Designing a minibinder against TsaE

Our target is TsaE from Lewinellaceae, a protein involved in making the tRNA modification threonylcarbamoyladenosine. The site we are looking at is formed by strands, neighbouring loops and a short helical stretch.

Here is the target sequence: MEETRIANQLWVRHEDRIFVVQRLLFVSYPFILPEHSFTLTELPTVVEQLRHDFPTTRIFTLTGDLGAGKTTLVSEFCRQIGIEDEPSSPTFSIVNEYAGMELVVYHVDCYRLENIEEALNIGFEDYLERGDYCFIEWPAVIEPLLPSGVVHIHLSHPAKETGEDRRILRVTTPAT

And here is our starting binder, 72 residues with two helices: MKKKRSKRSEERLERFRRRRQLRQQLRFLIQEAIFILIDLAENPDDEEAEEAIKRIERYLKMIKKILKEMNQ

In silico complex, binder last:
Amino acid sequence: MEETRIANQLWVRHEDRIFVVQRLLFVSYPFILPEHSFTLTELPTVVEQLRHDFPTTRIFTLTGDLGAGKTTLVSEFCRQIGIEDEPSSPTFSIVNEYAGMELVVYHVDCYRLENIEEALNIGFEDYLERGDYCFIEWPAVIEPLLPSGVVHIHLSHPAKETGEDRRILRVTTPAT
Amino acid sequence: MKKKRSKRSEERLERFRRRRQLRQQLRFLIQEAIFILIDLAENPDDEEAEEAIKRIERYLKMIKKILKEMNQ
Repeated sequence: MEETRIANQLWVRHEDRIFVVQRLLFVSYPFILPEHSFTLTELPTVVEQLRHDFPTTRIFTLTGDLGAGKTTLVSEFCRQIGIEDEPSSPTFSIVNEYAGMELVVYHVDCYRLENIEEALNIGFEDYLERGDYCFIEWPAVIEPLLPSGVVHIHLSHPAKETGEDRRILRVTTPAT
Repeated sequence: MKKKRSKRSEERLERFRRRRQLRQQLRFLIQEAIFILIDLAENPDDEEAEEAIKRIERYLKMIKKILKEMNQ
């Protein structure tokens, strides 16, 4: 029996208060998207919507547990923009480069970076500048290096125990 | 005819810019920590729960550094 339905309906998203459950209301920020519940079969539609809503965004960050769909989202995004390579997790390589006909995509995992100095040592700012797109997993350490216009994505796999193939996408943008 | 920015005025502007950046960073870390806690609450028996706690601990250390800098 779903016991939390009433509590979920009482949560409200607000700029200086964070209420995040399955149903969130739009808050005062114009670029904060609502929570998107989707199945992996629906991922192409979700990515198409992201591209439509953020048509000039080059830099996306990604957080979420293993299996929540971070690399799968990057792969579908790359497919939609014409990259034929199969993206793989950059956890060990730190940076993967995917090339299309006239596009370059950088896919970076910052989880293992201990500080900004390590990011600078691998030339991280070059990846922010040169790529047509840059997808950054676990961006906390390098967040101070990010320019304006970045889109932050959090992917969740709620209710894993129920076996539902359901993900939640949460999108935030910094205030301009 | 008019002057305008003294070195002192420019230093004040830089402090305002730095504090704004620190507030943005703080907001980002807190928001990400909250998302992680909600994921943990949704799946408390998840095998990734220990990793989630590690991420929260790391974010708290970073938040502490930011708050310390904002008070100098």

Everything here, structures and outcomes alike, is computed rather than measured, so take each effect on binding as a prediction. Each mutant is built on the best design so far, the working design, and compared with it. At the outset, the binder has no reliable placement on the target.

1. With Q25L/L29M/E48N applied, predicted binding is reduced. Binder helix 1 trades a polar glutamine for leucine and a leucine for methionine, while helix 2 loses a negative charge. Neither version docks convincingly, so contacts cannot tell us why, and we keep the starting design.

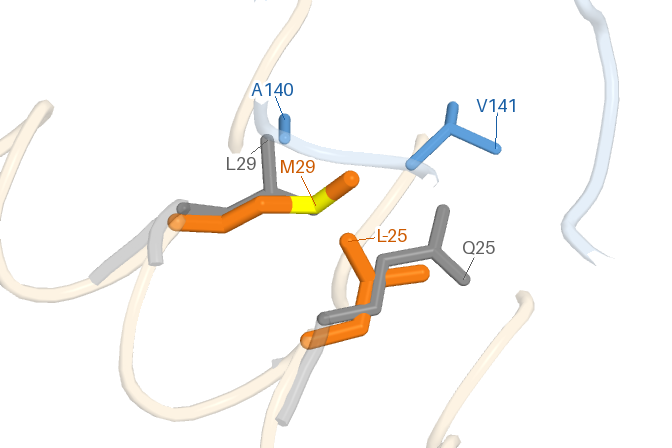
Q25L and L29M near target A140 and V141, with the old binder laid onto the new pose; old side chains are gray, new ones orange and target residues blue. In every panel, a dashed line is a polar contact in that particular model; the discussion ignores those that don't recur across predictions.

2. Next is E32R, predicted to be looser than the working design. This reverses a charge on helix 1 and lengthens the side chain. With no dependable pose, we cannot name a partner for either residue, and the glutamate stays.

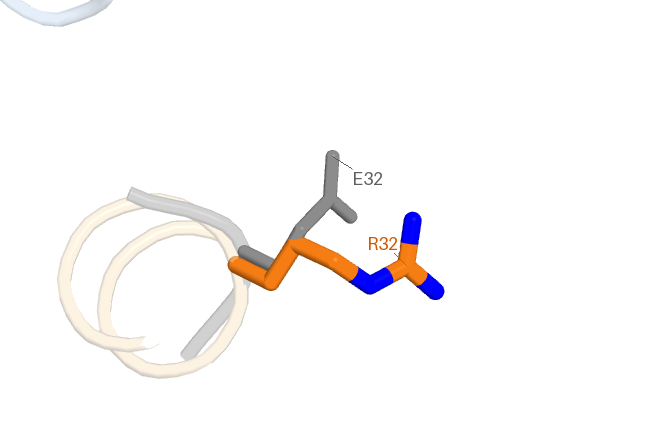
E32R, with the old binder laid onto the new pose and no target residue near enough to draw.

3. What E51I/M62V does, basically, is lower predicted binding. Both edits put beta-branched residues into helix 2, and helices tend to dislike those. That is only a possible reason, since the binder's placement remains uncertain. We drop both.

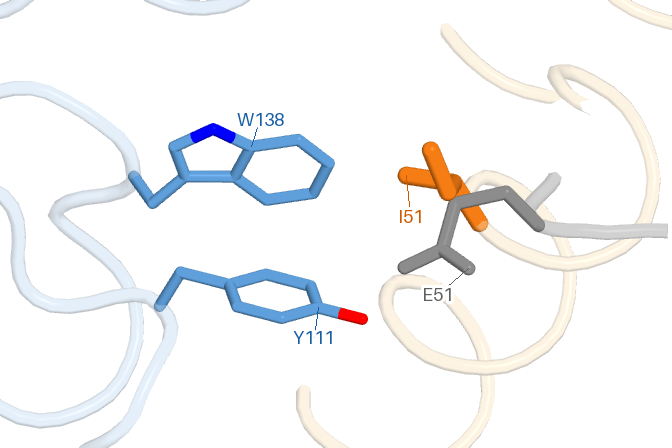
E51I with target Y111 and W138.

4. With R27K/L29D/E51T applied, binding is expected to weaken. Binder position 27 stays positive, 29 turns from hydrophobic to acidic, and 51 loses its charge. We have no trustworthy contacts and cannot separate the edits, so all are set aside.

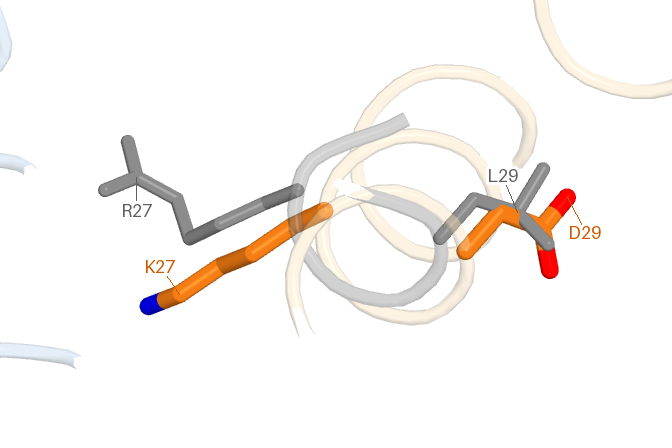
R27K and L29D, with the old binder laid onto the new pose and no target residue within drawing range.

5. Now R27N/I36H/E48K, modelled as looser than the working design. Helix 1 gives up a positive charge and a hydrophobic side chain, and a charge flips on helix 2. The docking is still unresolved and offers no explanation, so we move on without them.

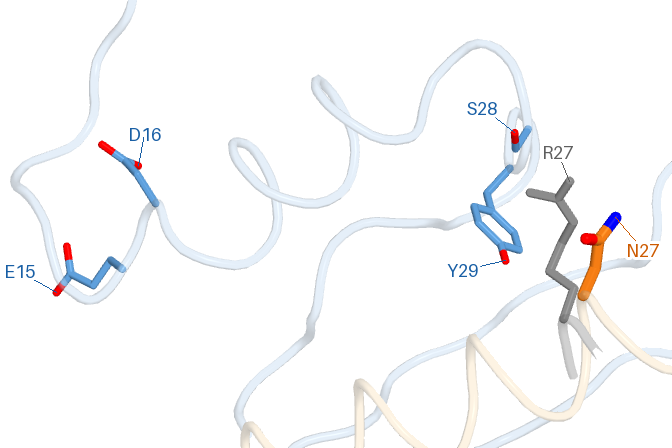
R27N with target E15, D16, S28 and Y29.

6. What N43W does is reduce computed binding. A bulky aromatic replaces a small polar residue in the loop between the binder's helices. Asparagine often suits turns, which may matter here, though we have no firm pose to consult. N43 stays.

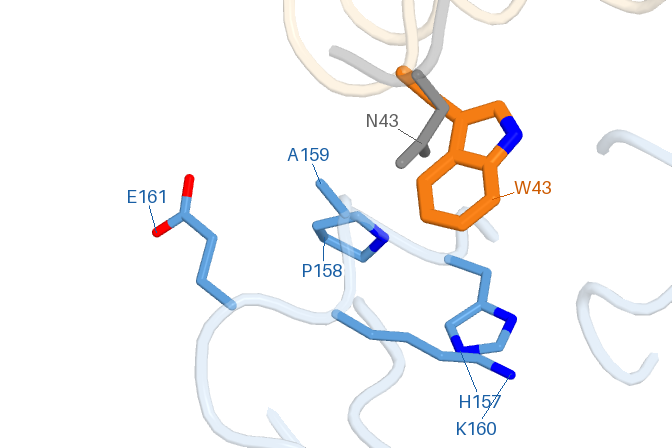
N43W with target H157, P158, A159, K160 and E161.

7. With E32D applied, predicted binding falls. The charge is the same, but the side chain is one carbon shorter. Since arginine also fares worse, binder position 32 may need both glutamate's charge and its reach, an inference we make without reliable contacts. We keep E32.

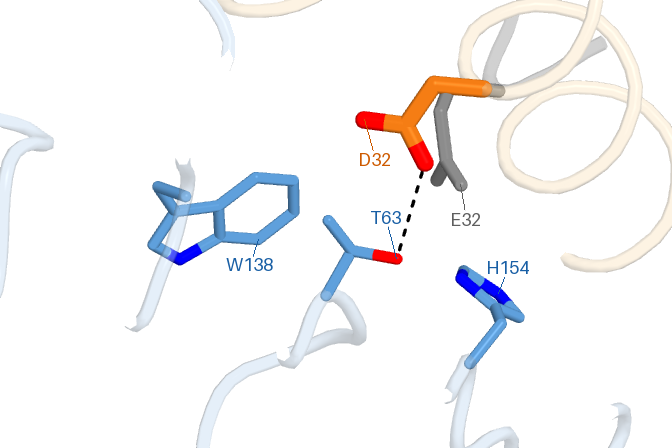
E32D with target T63, W138 and H154.

8. Consider R55D, predicted to bind more loosely than the working design. A long positive side chain on helix 2 becomes a short negative one that is less comfortable in a helix. Either property could matter, and the uncertain pose cannot decide between them. R55 stays.

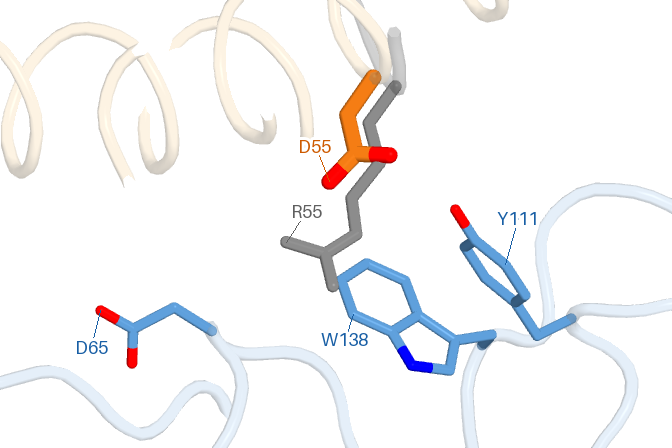
R55D with target D65, Y111 and W138.

9. What R23E/E48L does is boost predicted binding, and we now have a credible pose to read. On binder helix 2, L48 rests against target loop residues D65 and L66. Leucine plausibly helps by offering L66 a hydrophobic partner and removing a negative charge beside D65. Binder E23, on helix 1, makes no lasting contact, but the edits arrive together, so neither gets sole credit. Both enter the working design.

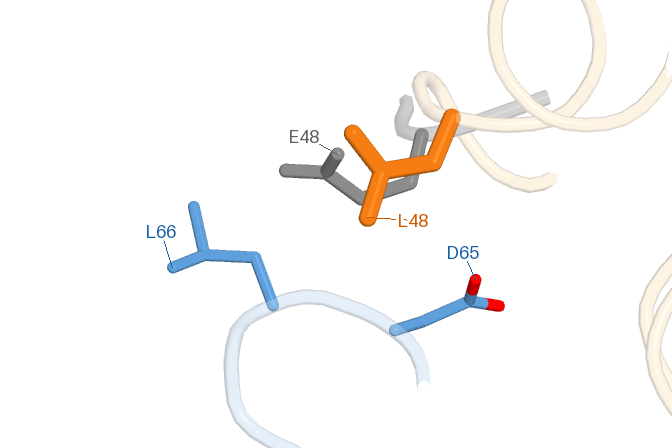
E48L with target D65 and L66.

10. With I36T applied, predicted binding is greatly enhanced. On binder helix 1, the isoleucine only grazes target W138, and the smaller, more polar threonine has no consistent target contact at all. The contacts therefore do not explain so large a gain. Perhaps less bulk lets the neighbouring side chains settle better. We carry T36 forward.

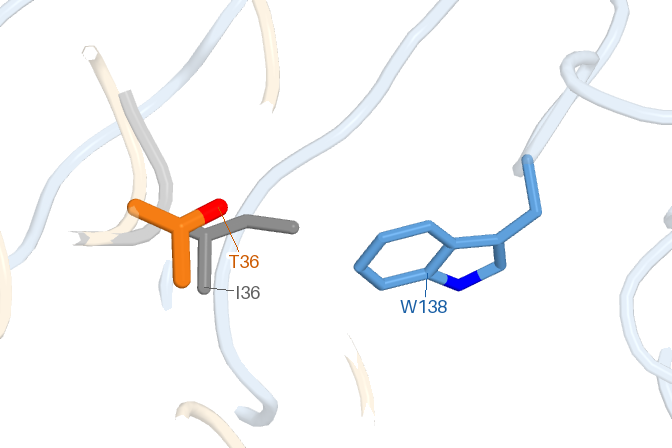
I36T with target W138.

11. Next, E42R, predicted to be about level with the working design. At the end of binder helix 1, E42 makes a backbone-to-backbone hydrogen bond with target A159. Arginine instead forms a salt bridge with target E35 and lies against I168, but comes close to the target's positive R170. The pose shifts too, and binder Q25 gains a hydrogen bond to the backbone of target A140. Gains and costs may cancel, and the working design is unchanged.

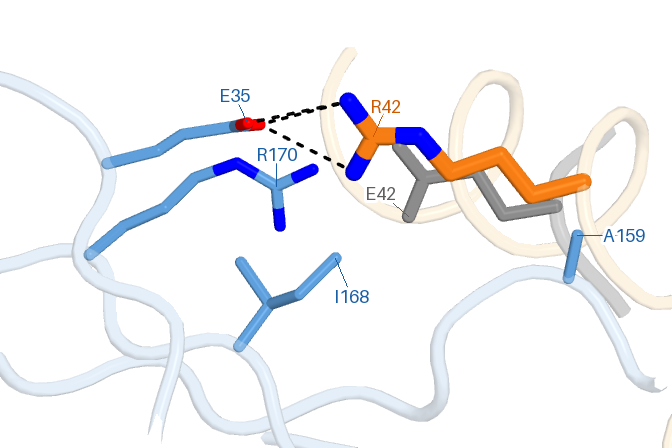
E42R with target E35, A159, I168 and R170, the old binder laid onto the new pose.

12. What E23L does, basically, is leave predicted binding as it was. The binder's glutamate only brushes target F26, and leucine finds no regular partner. A hydrophobic residue presumably gains little where it has nothing to bury itself against. We keep E23.

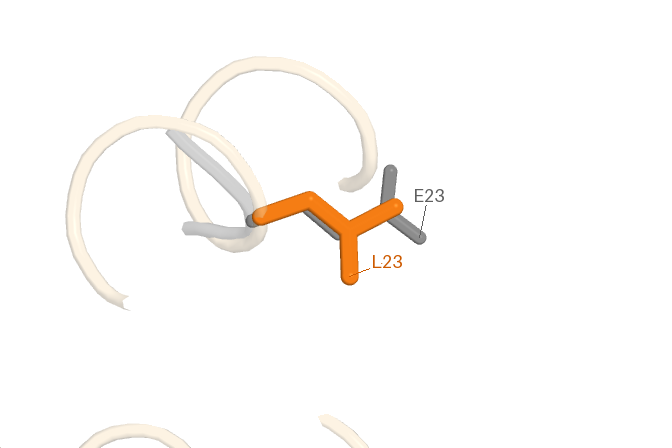
E23L, with no target residue close enough to show.

13. With Q24R applied, modelled binding is enhanced. On binder helix 1, the glutamine hydrogen-bonds to target E143. Arginine lies along that glutamate, forms a salt bridge with it, and hydrogen-bonds to the target backbone at E143, P144 and L146. Binder Q25 also comes to rest against E143. An acid surrounded by backbone carbonyls seems well matched to a long, positive hydrogen-bond donor. R24 joins the working design.

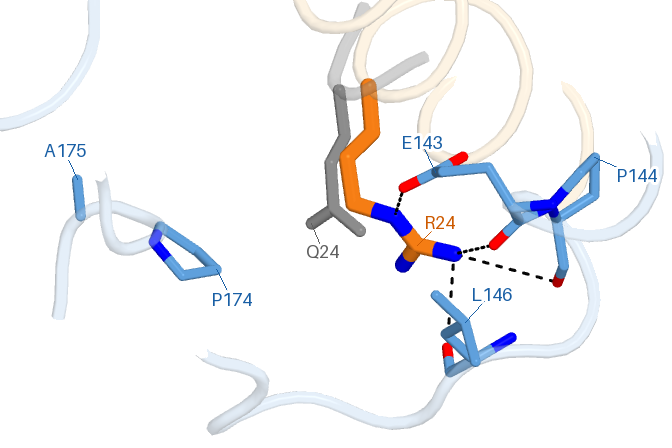
Q24R with target E143, P144, L146, P174 and A175.

14. Now D39P/R55I/Y59L, predicted to be far looser than the working design. The binder no longer has a reliable pose, so look at what it gives up. On helix 1, D39 hydrogen-bonds to target H154 and S156 and forms a salt bridge with R170, despite sitting near the target's acidic D65. On helix 2, R55 pairs with that D65 and leans on target Y111 and W138, while Y59 covers target A140. The edits remove both charges and an aromatic ring, and proline may distort helix 1. We cannot apportion the damage, and we keep none of them.

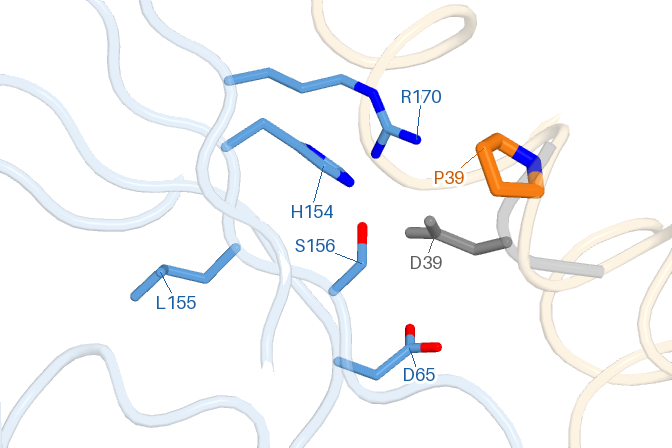
D39P with target D65, H154, L155, S156 and R170, the mutant laid onto the earlier design's pose.

15. What F28Y/I34E does is reduce expected binding. Both edits are on binder helix 1. Tyrosine sits against target P139, A140, E143 and H152, just as phenylalanine does, and position 34 has no persistent target contact either way. Binder Q21 gains packing against target P144, while Q25 loses its packing against E143. These contacts do not clearly explain the loss. The added hydroxyl may be awkward to bury, or the glutamate may unsettle the binder's own fold. Both edits are dropped.

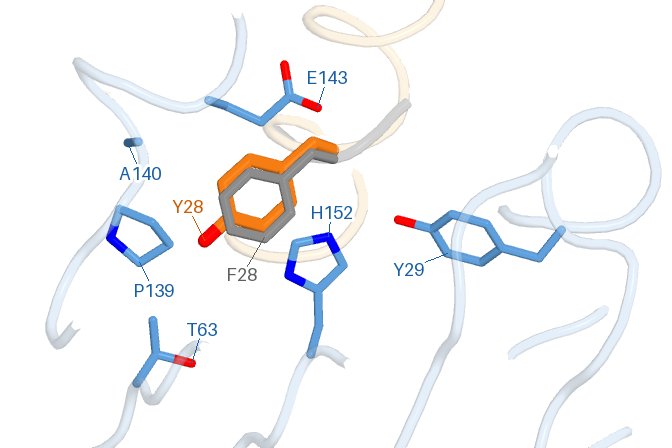
F28Y with target Y29, T63, P139, A140, E143 and H152.

16. With K2R/E42R/E51H applied, predicted binding improves. Binder position 2 has no stable target contact before or after. E42 only skims target P158 and A159, whereas R42 packs against them and I168 and forms a salt bridge with target E35, though it is again near R170. On helix 2, position 51 trades a hydrogen bond to target Y111 for packing against L66. Elsewhere, binder D39 gains packing against target S156, as does L48 against L66, and binder N43 swaps its contact with A159 for a hydrogen bond to the P158 backbone. E42R alone is roughly neutral in mutant 11, before R24 is present, so the gain may come from the other edits or from the combination. We keep all three.

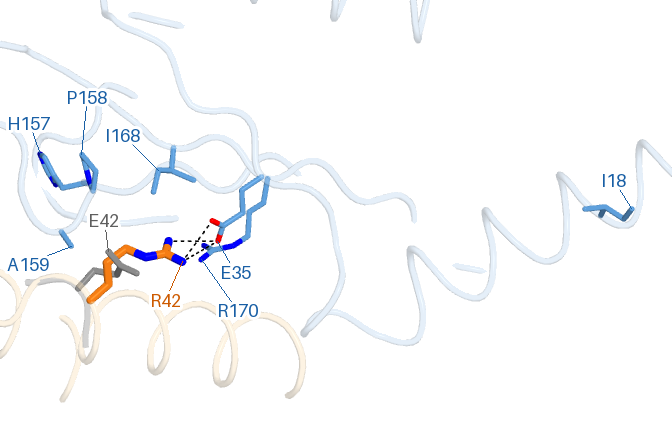
E42R with target I18, E35, H157, P158, A159, I168 and R170.

That makes mutant 16 our best design overall. It carries K2R/R23E/Q24R/I36T/E42R/E48L/E51H, has a confidently modelled interface, and is predicted to bind far better than the start.

Its sequence is: MRKKRSKRSEERLERFRRRRQLERQLRFLIQEAIFTLIDLARNPDDELAEHAIKRIERYLKMIKKILKEMNQ

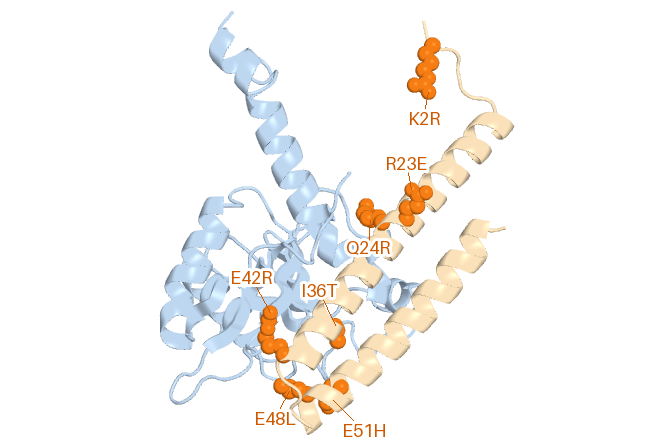
The whole final complex, with the target pale blue, the binder pale orange and side chains that differ from the start as orange spheres.

So what does this target want? Along binder helix 1, the predictions favor arginine at 24, facing target E143 and the nearby backbone, and threonine over isoleucine at 36. Those are the gains we can assign to single edits. They also favor glutamate at 32, which in the final model hydrogen-bonds to target T63 and H154. That model has binder F28 on the patch around target P139 and A140, F35 against target L33, H154, R170 and T172, an acid at 39 pairing with target R170, and arginine at 42 reaching target E35.

On helix 2, where the evidence comes mostly from grouped edits, the favored arrangement is leucine at 48 and histidine at 51 against target L66, arginine at 55 opposite target D65, and Y59 and M62 covering target A140. The predictions argue against shortening or reversing the acid at binder position 32, putting tryptophan at 43 or aspartate at 55, combining F28Y with I34E, and stripping out D39, R55 and Y59 together.